Biochemist: The target is antitermination protein Q, or possibly one domain of it: MTDEELDEYLTNWGRWSRECKTPSRSFLARLMADAGSLPQEEKMVQVDIKKALQVTRAWRGMPATTYTDKCIKSLIGIFYAYPVSQENMLLIMRKQFKLRMKYRDFDPFIERGRIILKNRLEKILWEPIK

The starting binder is: SFDFFLSFLYSFFAMKLLSIFRGAETNRSGSVTLEDFREALERLAKEYPGFDPEKVKTVDEAEKAVMKDPELAETFLRVAEEVLEKILQ

Predicted complex (target, then binder):
């Protein structure tokens, strides 16, 4: 799987995540609205539900044993769904997930989350559901 | 054991899966049916002892349940994924 193919899966997953009806009064929805982070052109792109489900399964199986693992899994879980600034992302991590991470860890944790999702997604795509 | 740090995301993605079954309730979802939704709820009842399938019959009722109980949501996410992925292959 190339980085371009991975990006297609993950951005499609983000579109699916935003397309579904969410409680308008949730903390996360309010933070997104206040940050002005509405996707402008993404409402025109058709969502591939099968691809989104495959990514969700890959995400569900990510390790969460250490505090760092929990940070990575939580961060990647919202990163493509809510394309907000790094500062607002860390605020979401702290307020919504009760997870503290350093600003310098943002890019490395996203990259580690992408690698884990890529590897799990490749396994799902080559080995059908048991 | 259950990871409380992931509680919101389990409820969030469980809601996303329920939206697929909502298409079945409005009767024109293509390959996903109300019987598929009932199968997911039956599997949930077998794996989550606190779930009462006599109290949760509609997608709206299931949405309320997964938002109130993130552990239920995690279990639902797993069993519903299994049902949906077999159908969508």
């Amino acid at each position: 799987m190339t980085d371009e193919e991975l990006d297609e899966y993950l951005t499609n997953w983000g579109r699916w995540s935003r397309e579904c009806k969410t409680p308008s009064r949730s903390f996360l929805a309010r933070l997104m609205a206040d940050a002005g982070s509405l996707p402008q052109e993404e409402k025109m792109v058709q969502v591939d539900i099968k691809k989104a489900l495959q990514v969700t399964r890959a995400w569900r199986g990510m390790p969460a044993t250490t505090y760092t693992d929990k940070c990575i899994k939580s961060l990647i879980g919202i990163f493509y769904a809510y394309p907000v600034s790094q500062e607002n992302m860390l605020l979401i991590m702290r307020k919504q997930f009760k997870l503290r991470m350093k600003y310098r860890d943002f890019d490395p944790f996203i990259e580690r989350g992408r690698i884990i999702l890529k590897n799990r997604l490749e396994k799902i795509l080559w080995e059908p559901i048991k | 054991s259950f990871d409380f740090f992931l509680s919101f995301l389990y409820s969030f993605f469980a809601m996303k899966l329920l939206s697929i079954f909502r298409g079945a309730e409005t009767n024109r979802s293509g390959s996903v049916t109300l019987e598929d939704f009932r199968e997911a709820l039956e599997r949930l009842a077998k794996e989550y002892p606190g779930f009462d399938p006599e109290k949760v019959k509609t997608v709206d009722e299931a949405e309320k349940a997964v938002m109130k109980d993130p552990e239920l949501a995690e279990t639902f996410l797993r069993v519903a994924e299994e049902v949906l992925e077999k159908i969508l292959q």

Structural biologist: All structures and outcomes here come from computation, not experiment.

Biochemist: Binder S19 touches target C20, and binder R78 lies against the like-charged target R60. Is S19Y/R78E expected to increase affinity?

Structural biologist: No, a large decrease is expected. The complex can't be modelled with confidence, so contacts offer no explanation. Glutamate ought to suit a nearby arginine, which casts suspicion on the bulky tyrosine, but neither swap is isolated.

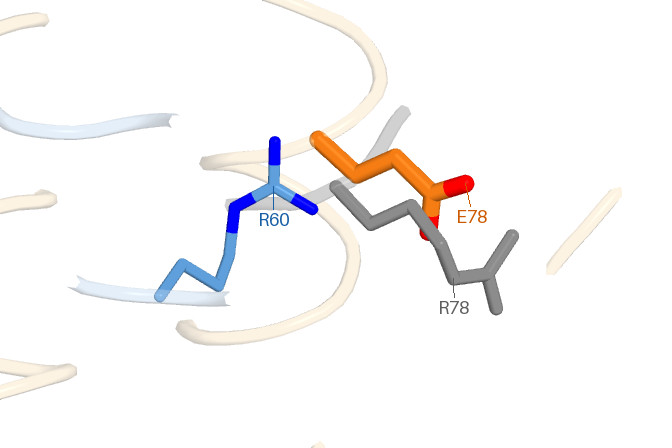
R78E near target R60, with the old side chain gray, the new one orange and target residues blue. Here and below, any dashes link polar atoms that lie close in one sampled model; the text follows the consensus of the predictions, so the two can differ.

Biochemist: Binder F8 rests against target L28, Q96 and F97. Is F8Y a gain or a loss?

Structural biologist: Seemingly a wash in the prediction, so we stay with the starting design. Tyrosine keeps those neighbors and adds target P23 and S26, while binder F5 loses target Y67. There is probably room for the hydroxyl but little reward.

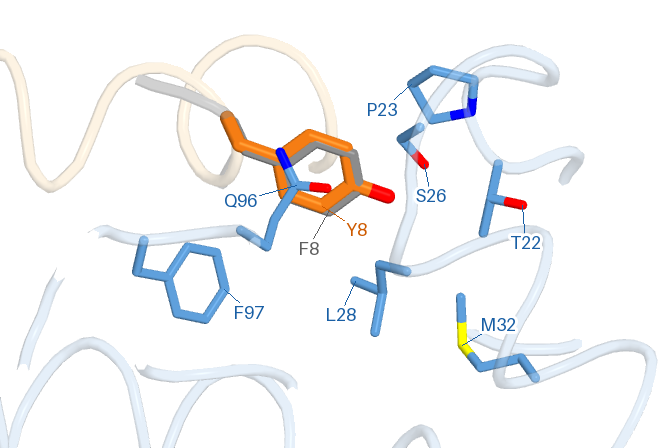
F8Y among target P23, S26, L28, Q96 and F97.

Biochemist: Binder F12 touches target S17 and Y82. Binder E81 forms a salt bridge with target R60 and a hydrogen bond to the R57 backbone. Is binding preserved, improved or reduced following F12H/E81N?

Structural biologist: Improved, as modelled, making this the current lead. H12 hydrogen-bonds to target Y82, while N81 bonds to the target's L53 backbone and touches T56. At the binder's N-terminus, S1 gains a backbone hydrogen bond with target F97, and F2 meets target Y67 and K70. Well-placed neutral polar groups may outweigh the lost salt bridge, though the swaps share the credit.

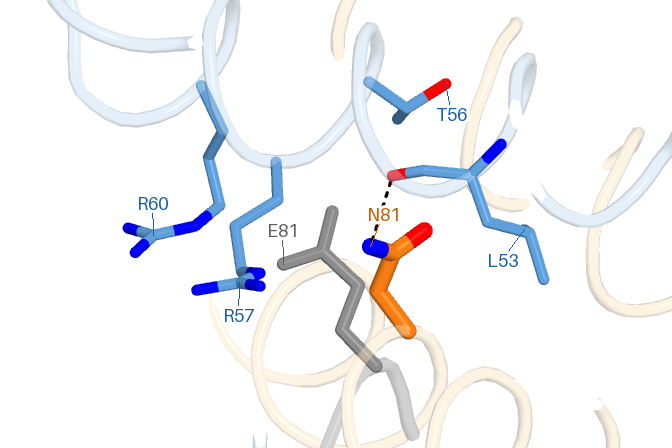
E81N beside target L53, T56, R57 and R60.

Biochemist: Binder S11 has no steady target contact, and binder K86 hydrogen-bonds to the backbone of target K130. S11I/K86R: keep or toss?

Structural biologist: Keep; predicted binding improves, and both swaps join the current lead. R86 repeats the lysine's contacts, and I11 has no steady partner in this model. Binder F5 gains target L99 and binder F8 gains target F97, but the swapped residues' own contacts don't explain the improvement.

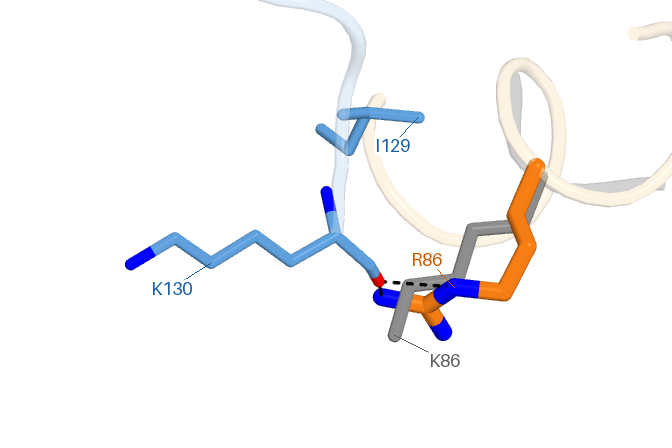
K86R beside target I129 and K130.

Biochemist: In the current lead, binder H12 lies against target S17. Does H12I disrupt the association?

Structural biologist: Yes, it is predicted to, so histidine stays. I12 only grazes target Y82, and binder K16 loses its hydrogen bond to the target's E19 backbone. A branched aliphatic side chain may fit this partly polar patch less well than a flat ring.

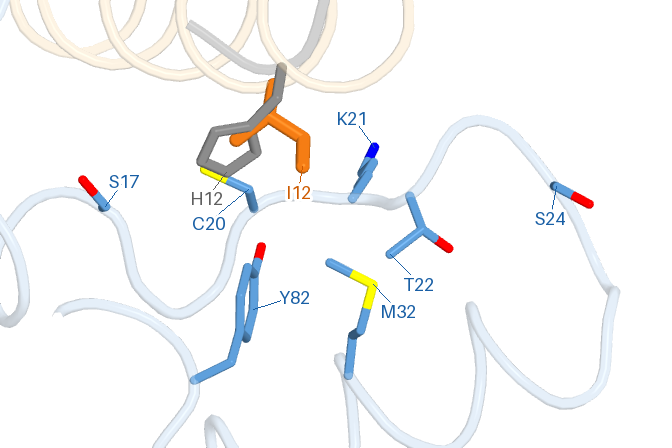
H12I near target S17 and Y82.

Biochemist: Binder F5 contacts target K70, K98 and L99. Is F5L expected to increase affinity?

Structural biologist: Yes, an increase is expected, and this becomes the current lead. Leucine settles against different target residues, S74, I78 and F97, while binder L9 gains target G77 and I78. The smaller side chain probably enters a hydrophobic recess that the ring doesn't, letting the first helix sit more snugly.

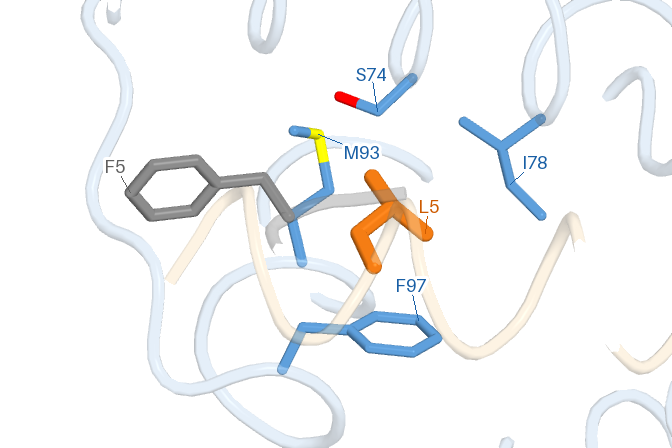
F5L near target S74, I78, M93 and F97, with the old binder superimposed on the new pose.

Biochemist: Binder L6 sits against target W59, K73 and S74, and binder E82 against target I129. Would you call L6Y/E82A a gain or a loss?

Structural biologist: Seemingly a large loss in predicted binding. Y6 adds target A64 and a hydrogen bond to the K70 backbone, but A82 has no steady partner. Binder S1 loses its bond to target F97, and binder F2 leaves target Y67 and K70. The ring may pry the N-terminus away, although either swap could contribute.

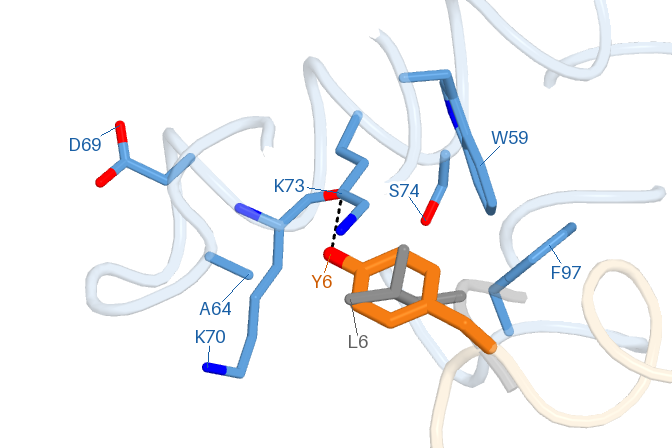
L6Y among target W59, A64, K70, K73 and S74.

Biochemist: Take E82G alone, at that same contact with target I129. Is binding preserved, improved or reduced?

Structural biologist: Reduced, according to the prediction. The I129 contact disappears, and binder L5 loses target I78. Glycine offers no side chain for packing and tends to destabilize helices, and either could matter in the binder's fourth helix.

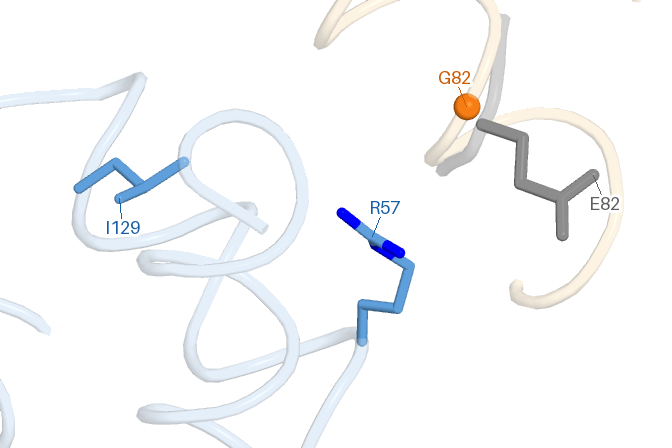
E82G near target R57 and I129.

Biochemist: Binder E63 forms a salt bridge with target R25. Binder N81 touches target L53 and T56, bonding to the L53 backbone. E63Y/N81Y: keep or toss?

Structural biologist: Toss; modelled binding worsens. Y63 trades the salt bridge for contact with target P23. Y81 still touches target L53 and T56, but its hydrogen bond moves to the R57 backbone. The compact asparagine may fit better, though I can't separate that from the lost charge pair.

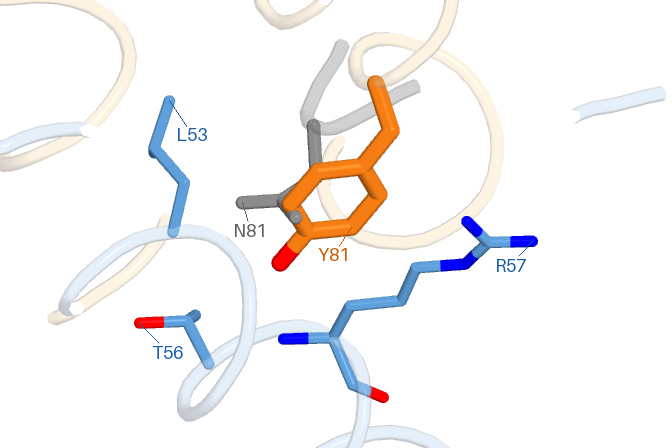
N81Y beside target L53, T56 and R57.

Biochemist: Back to binder L6, by target W59, K73 and S74, and binder E82, by target I129. Does L6F/E82Q disrupt the association?

Structural biologist: Yes, severely, in the prediction. F6 loses target W59 and reaches A64 and K70, while Q82 hardly brushes target I129. Binder S1 and F2 lose contacts as they do with L6Y/E82A. That hints that a ring at position 6 unseats the N-terminus, but both variants also change position 82.

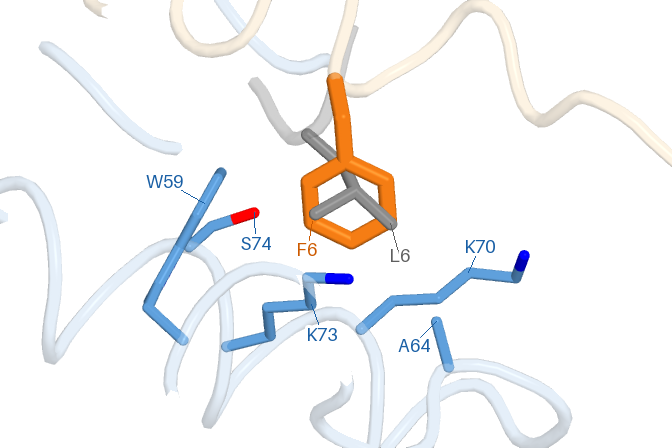
L6F among target W59, A64, K70, K73 and S74.

Biochemist: Binder L9 nestles against target W59, S74, G77 and I78. Is L9Y expected to increase affinity?

Structural biologist: No, a decrease is expected. Tyrosine reaches target F97 and hydrogen-bonds to the backbone at S74 and I78, yet binder S1 and F2 again lose contacts. Target G77 leaves a hollow that probably suits leucine's size, and the new hydrogen bonds don't appear to pay for the extra bulk.

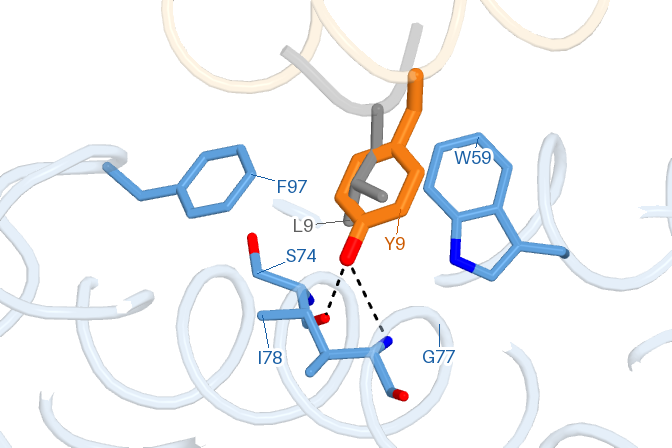
L9Y among target W59, S74, G77, I78 and F97.

Biochemist: Binder F2 covers target Y67, K70, C71 and L99, and binder D60 forms a salt bridge with target R25. Is F2I/D60Q a gain or a loss?

Structural biologist: Seemingly neither in the prediction, so the current lead stands. I2 keeps the same neighbors, suggesting that this spot needn't have a ring. Q60 has no steady partner, and binder E63 also lets go of target R25. Those salt bridges may be worth little, unless the swaps offset each other.

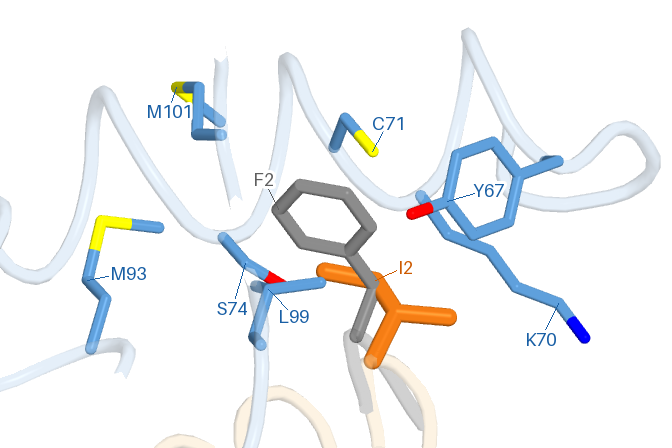
F2I among target Y67, K70, C71 and L99.

Biochemist: Binder S1 shares a backbone hydrogen bond with target F97, and binder L77 rests against target T56 and R60. Is binding preserved, improved or reduced following S1V/L77H?

Structural biologist: Greatly reduced, as modelled, and the pose shifts. H77 keeps leucine's neighbors, but V1 has no steady contact, and binder F2 loses target Y67, C71 and L99. Valine might disturb the start of the helix, or histidine might fit poorly enough to move the binder.

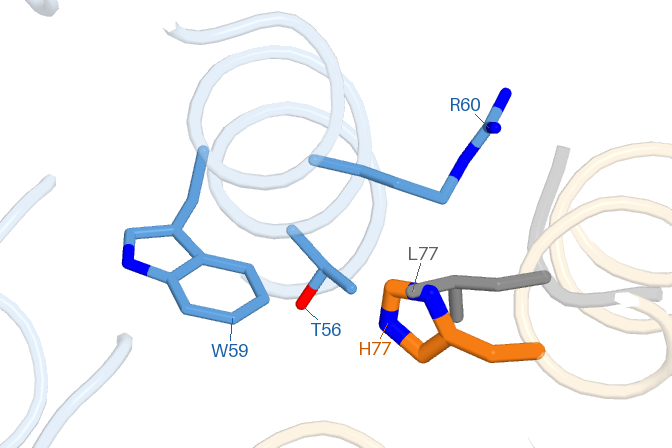
L77H beside target T56, W59 and R60.

Biochemist: Now L6Q alone, replacing the leucine against target W59, K73 and S74. Keep or toss?

Structural biologist: Toss; predicted binding worsens. Glutamine touches only target K70, and binder S1 and F2 lose contacts too. Since this happens without a ring, bulk can't be the whole story. The site probably needs both leucine's shape and its hydrophobicity.

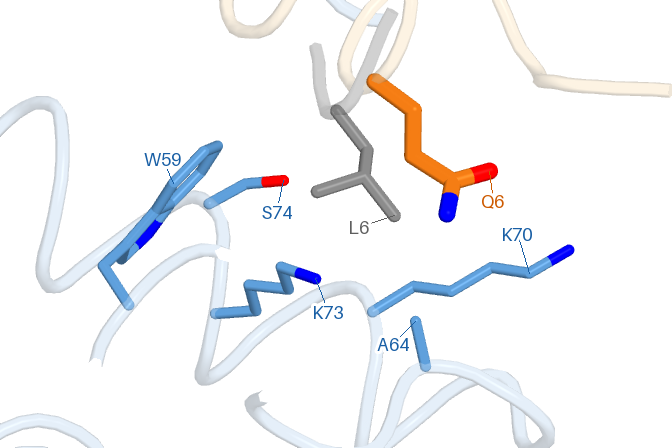
L6Q near target W59, K70, K73 and S74.

Biochemist: Binder E85 touches target L53 and Q54 and forms a salt bridge with R57. Binder L88 just skims target I49, K50 and L53. Does E85R/L88F disrupt the association?

Structural biologist: Yes, disruption is predicted. F88 makes fuller contact with those neighbors, and R85 finds a salt bridge with target E127 and a hydrogen bond to the I124 backbone. But it also puts positive charge beside target R57. Turning attraction into repulsion is a plausible cost, though the ring's effect isn't isolated.

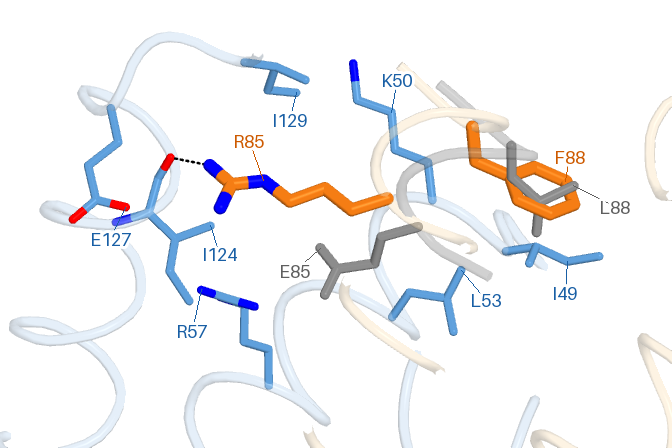
E85R/L88F near target I49, K50, L53, R57, I124, E127 and I129.

Biochemist: Binder F2 covers target Y67, K70, C71 and L99, and binder R78 still faces target R60. Is F2L/R78D expected to increase affinity?

Structural biologist: No change is expected, so neither swap is carried forward. L2 keeps the ring's contacts, as isoleucine does. D78 replaces repulsion with a salt bridge to target R60, while binder L5 loses target I78. An acid at 78 thus looks tolerable, which adds to my suspicion of S19Y, although that variant has a different background and a different acid.

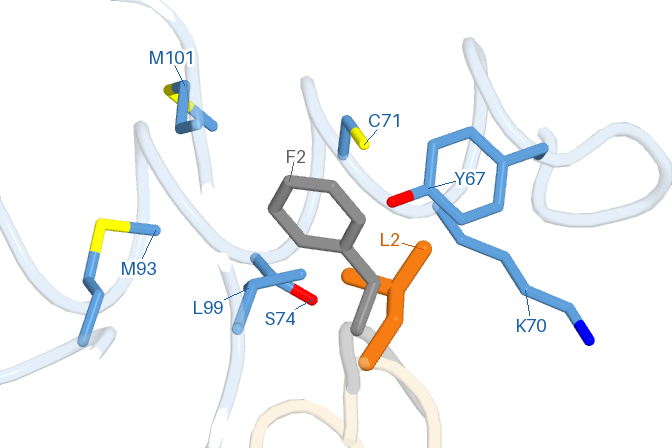
F2L among target Y67, K70, C71 and L99.

Biochemist: Binder S1 bonds to the target's F97 backbone, and binder L9 meets target W59, S74, G77 and I78. Is S1Y/L9F a gain or a loss?

Structural biologist: Seemingly a large loss in modelled binding. Y1 finds no steady partner, F9 exchanges target I78 for F97, and binder F2 loses target C71 and L99. That agrees with position 9 being too tight for a ring, though losing the serine may also hurt.

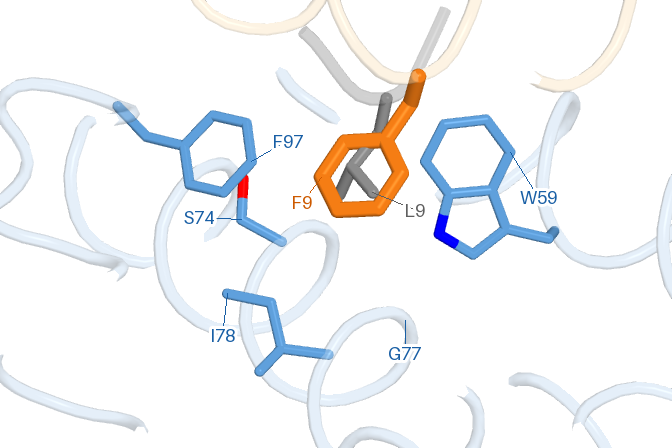
L9F among target W59, S74, G77, I78 and F97.

Biochemist: Binder L5 touches target S74, I78 and F97, and binder L6 touches target W59, K73 and S74. Is binding preserved, improved or reduced following L5F/L6F?

Structural biologist: Sharply reduced, the prediction says. F5 returns to target K70, K98 and L99, F6 loses target W59, and binder S1 and F2 lose contacts again. This reverses a favorable swap, and the adjacent ring probably compounds the poor fit.

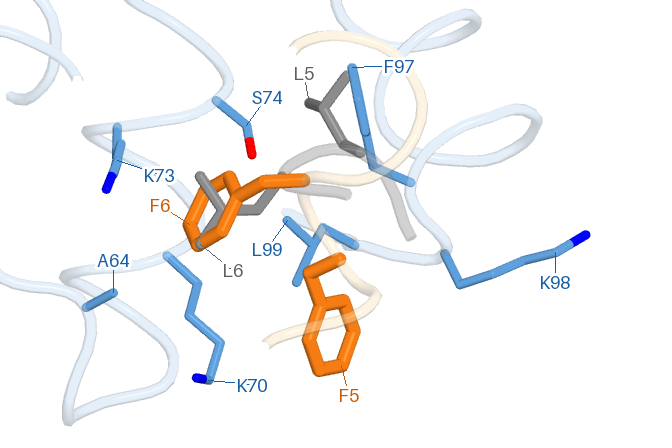
L5F/L6F near target A64, K70, K73, S74, F97, K98 and L99.

Biochemist: Which design comes out best overall?

Structural biologist: The current lead, F5L/S11I/F12H/E81N/K86R, has a confidently modelled interface and is predicted to bind far better than the start: SFDFLLSFLYIHFAMKLLSIFRGAETNRSGSVTLEDFREALERLAKEYPGFDPEKVKTVDEAEKAVMKDPELAETFLRVANEVLERILQ

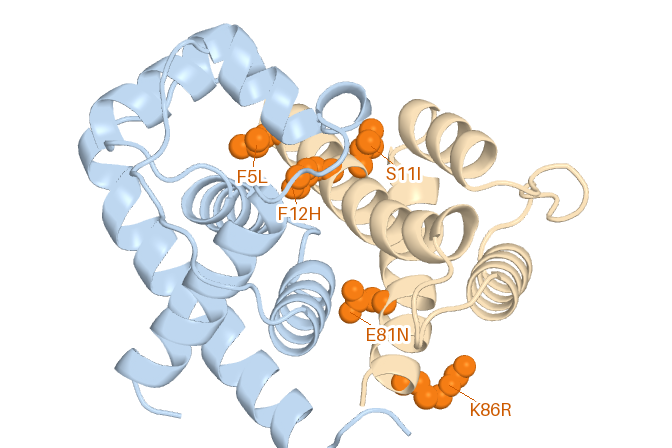
The final complex, with the target pale blue, the binder pale orange and side chains that differ from the start as orange spheres.

Biochemist: So what does this target want from a binder?

Structural biologist: The predictions favor a first helix with leucines at 5, 6 and 9, fitted against target W59, S74, G77, I78 and F97. Binder F13 continues that hydrophobic face against the target's tryptophans, though no variant tests it. Position 2 seems to accept aromatic or aliphatic hydrophobes, position 8 takes phenylalanine or tyrosine, and histidine beats isoleucine at 12.

On the fourth helix, they favor retaining E82 against target I129. On the evidence of paired swaps only, they also favor L77, a compact N81 at the target's L53 backbone, and an acidic E85 facing target R57.

They argue against rings at 5, 6 and 9, glutamine at 6, glycine at 82 and, less certainly, replacing S1 or putting bulk at 19. Extra hydrogen bonds or salt bridges don't guarantee better predicted binding, and many weaker variants loosen the hold of binder S1 and F2, so keep that end of the helix seated.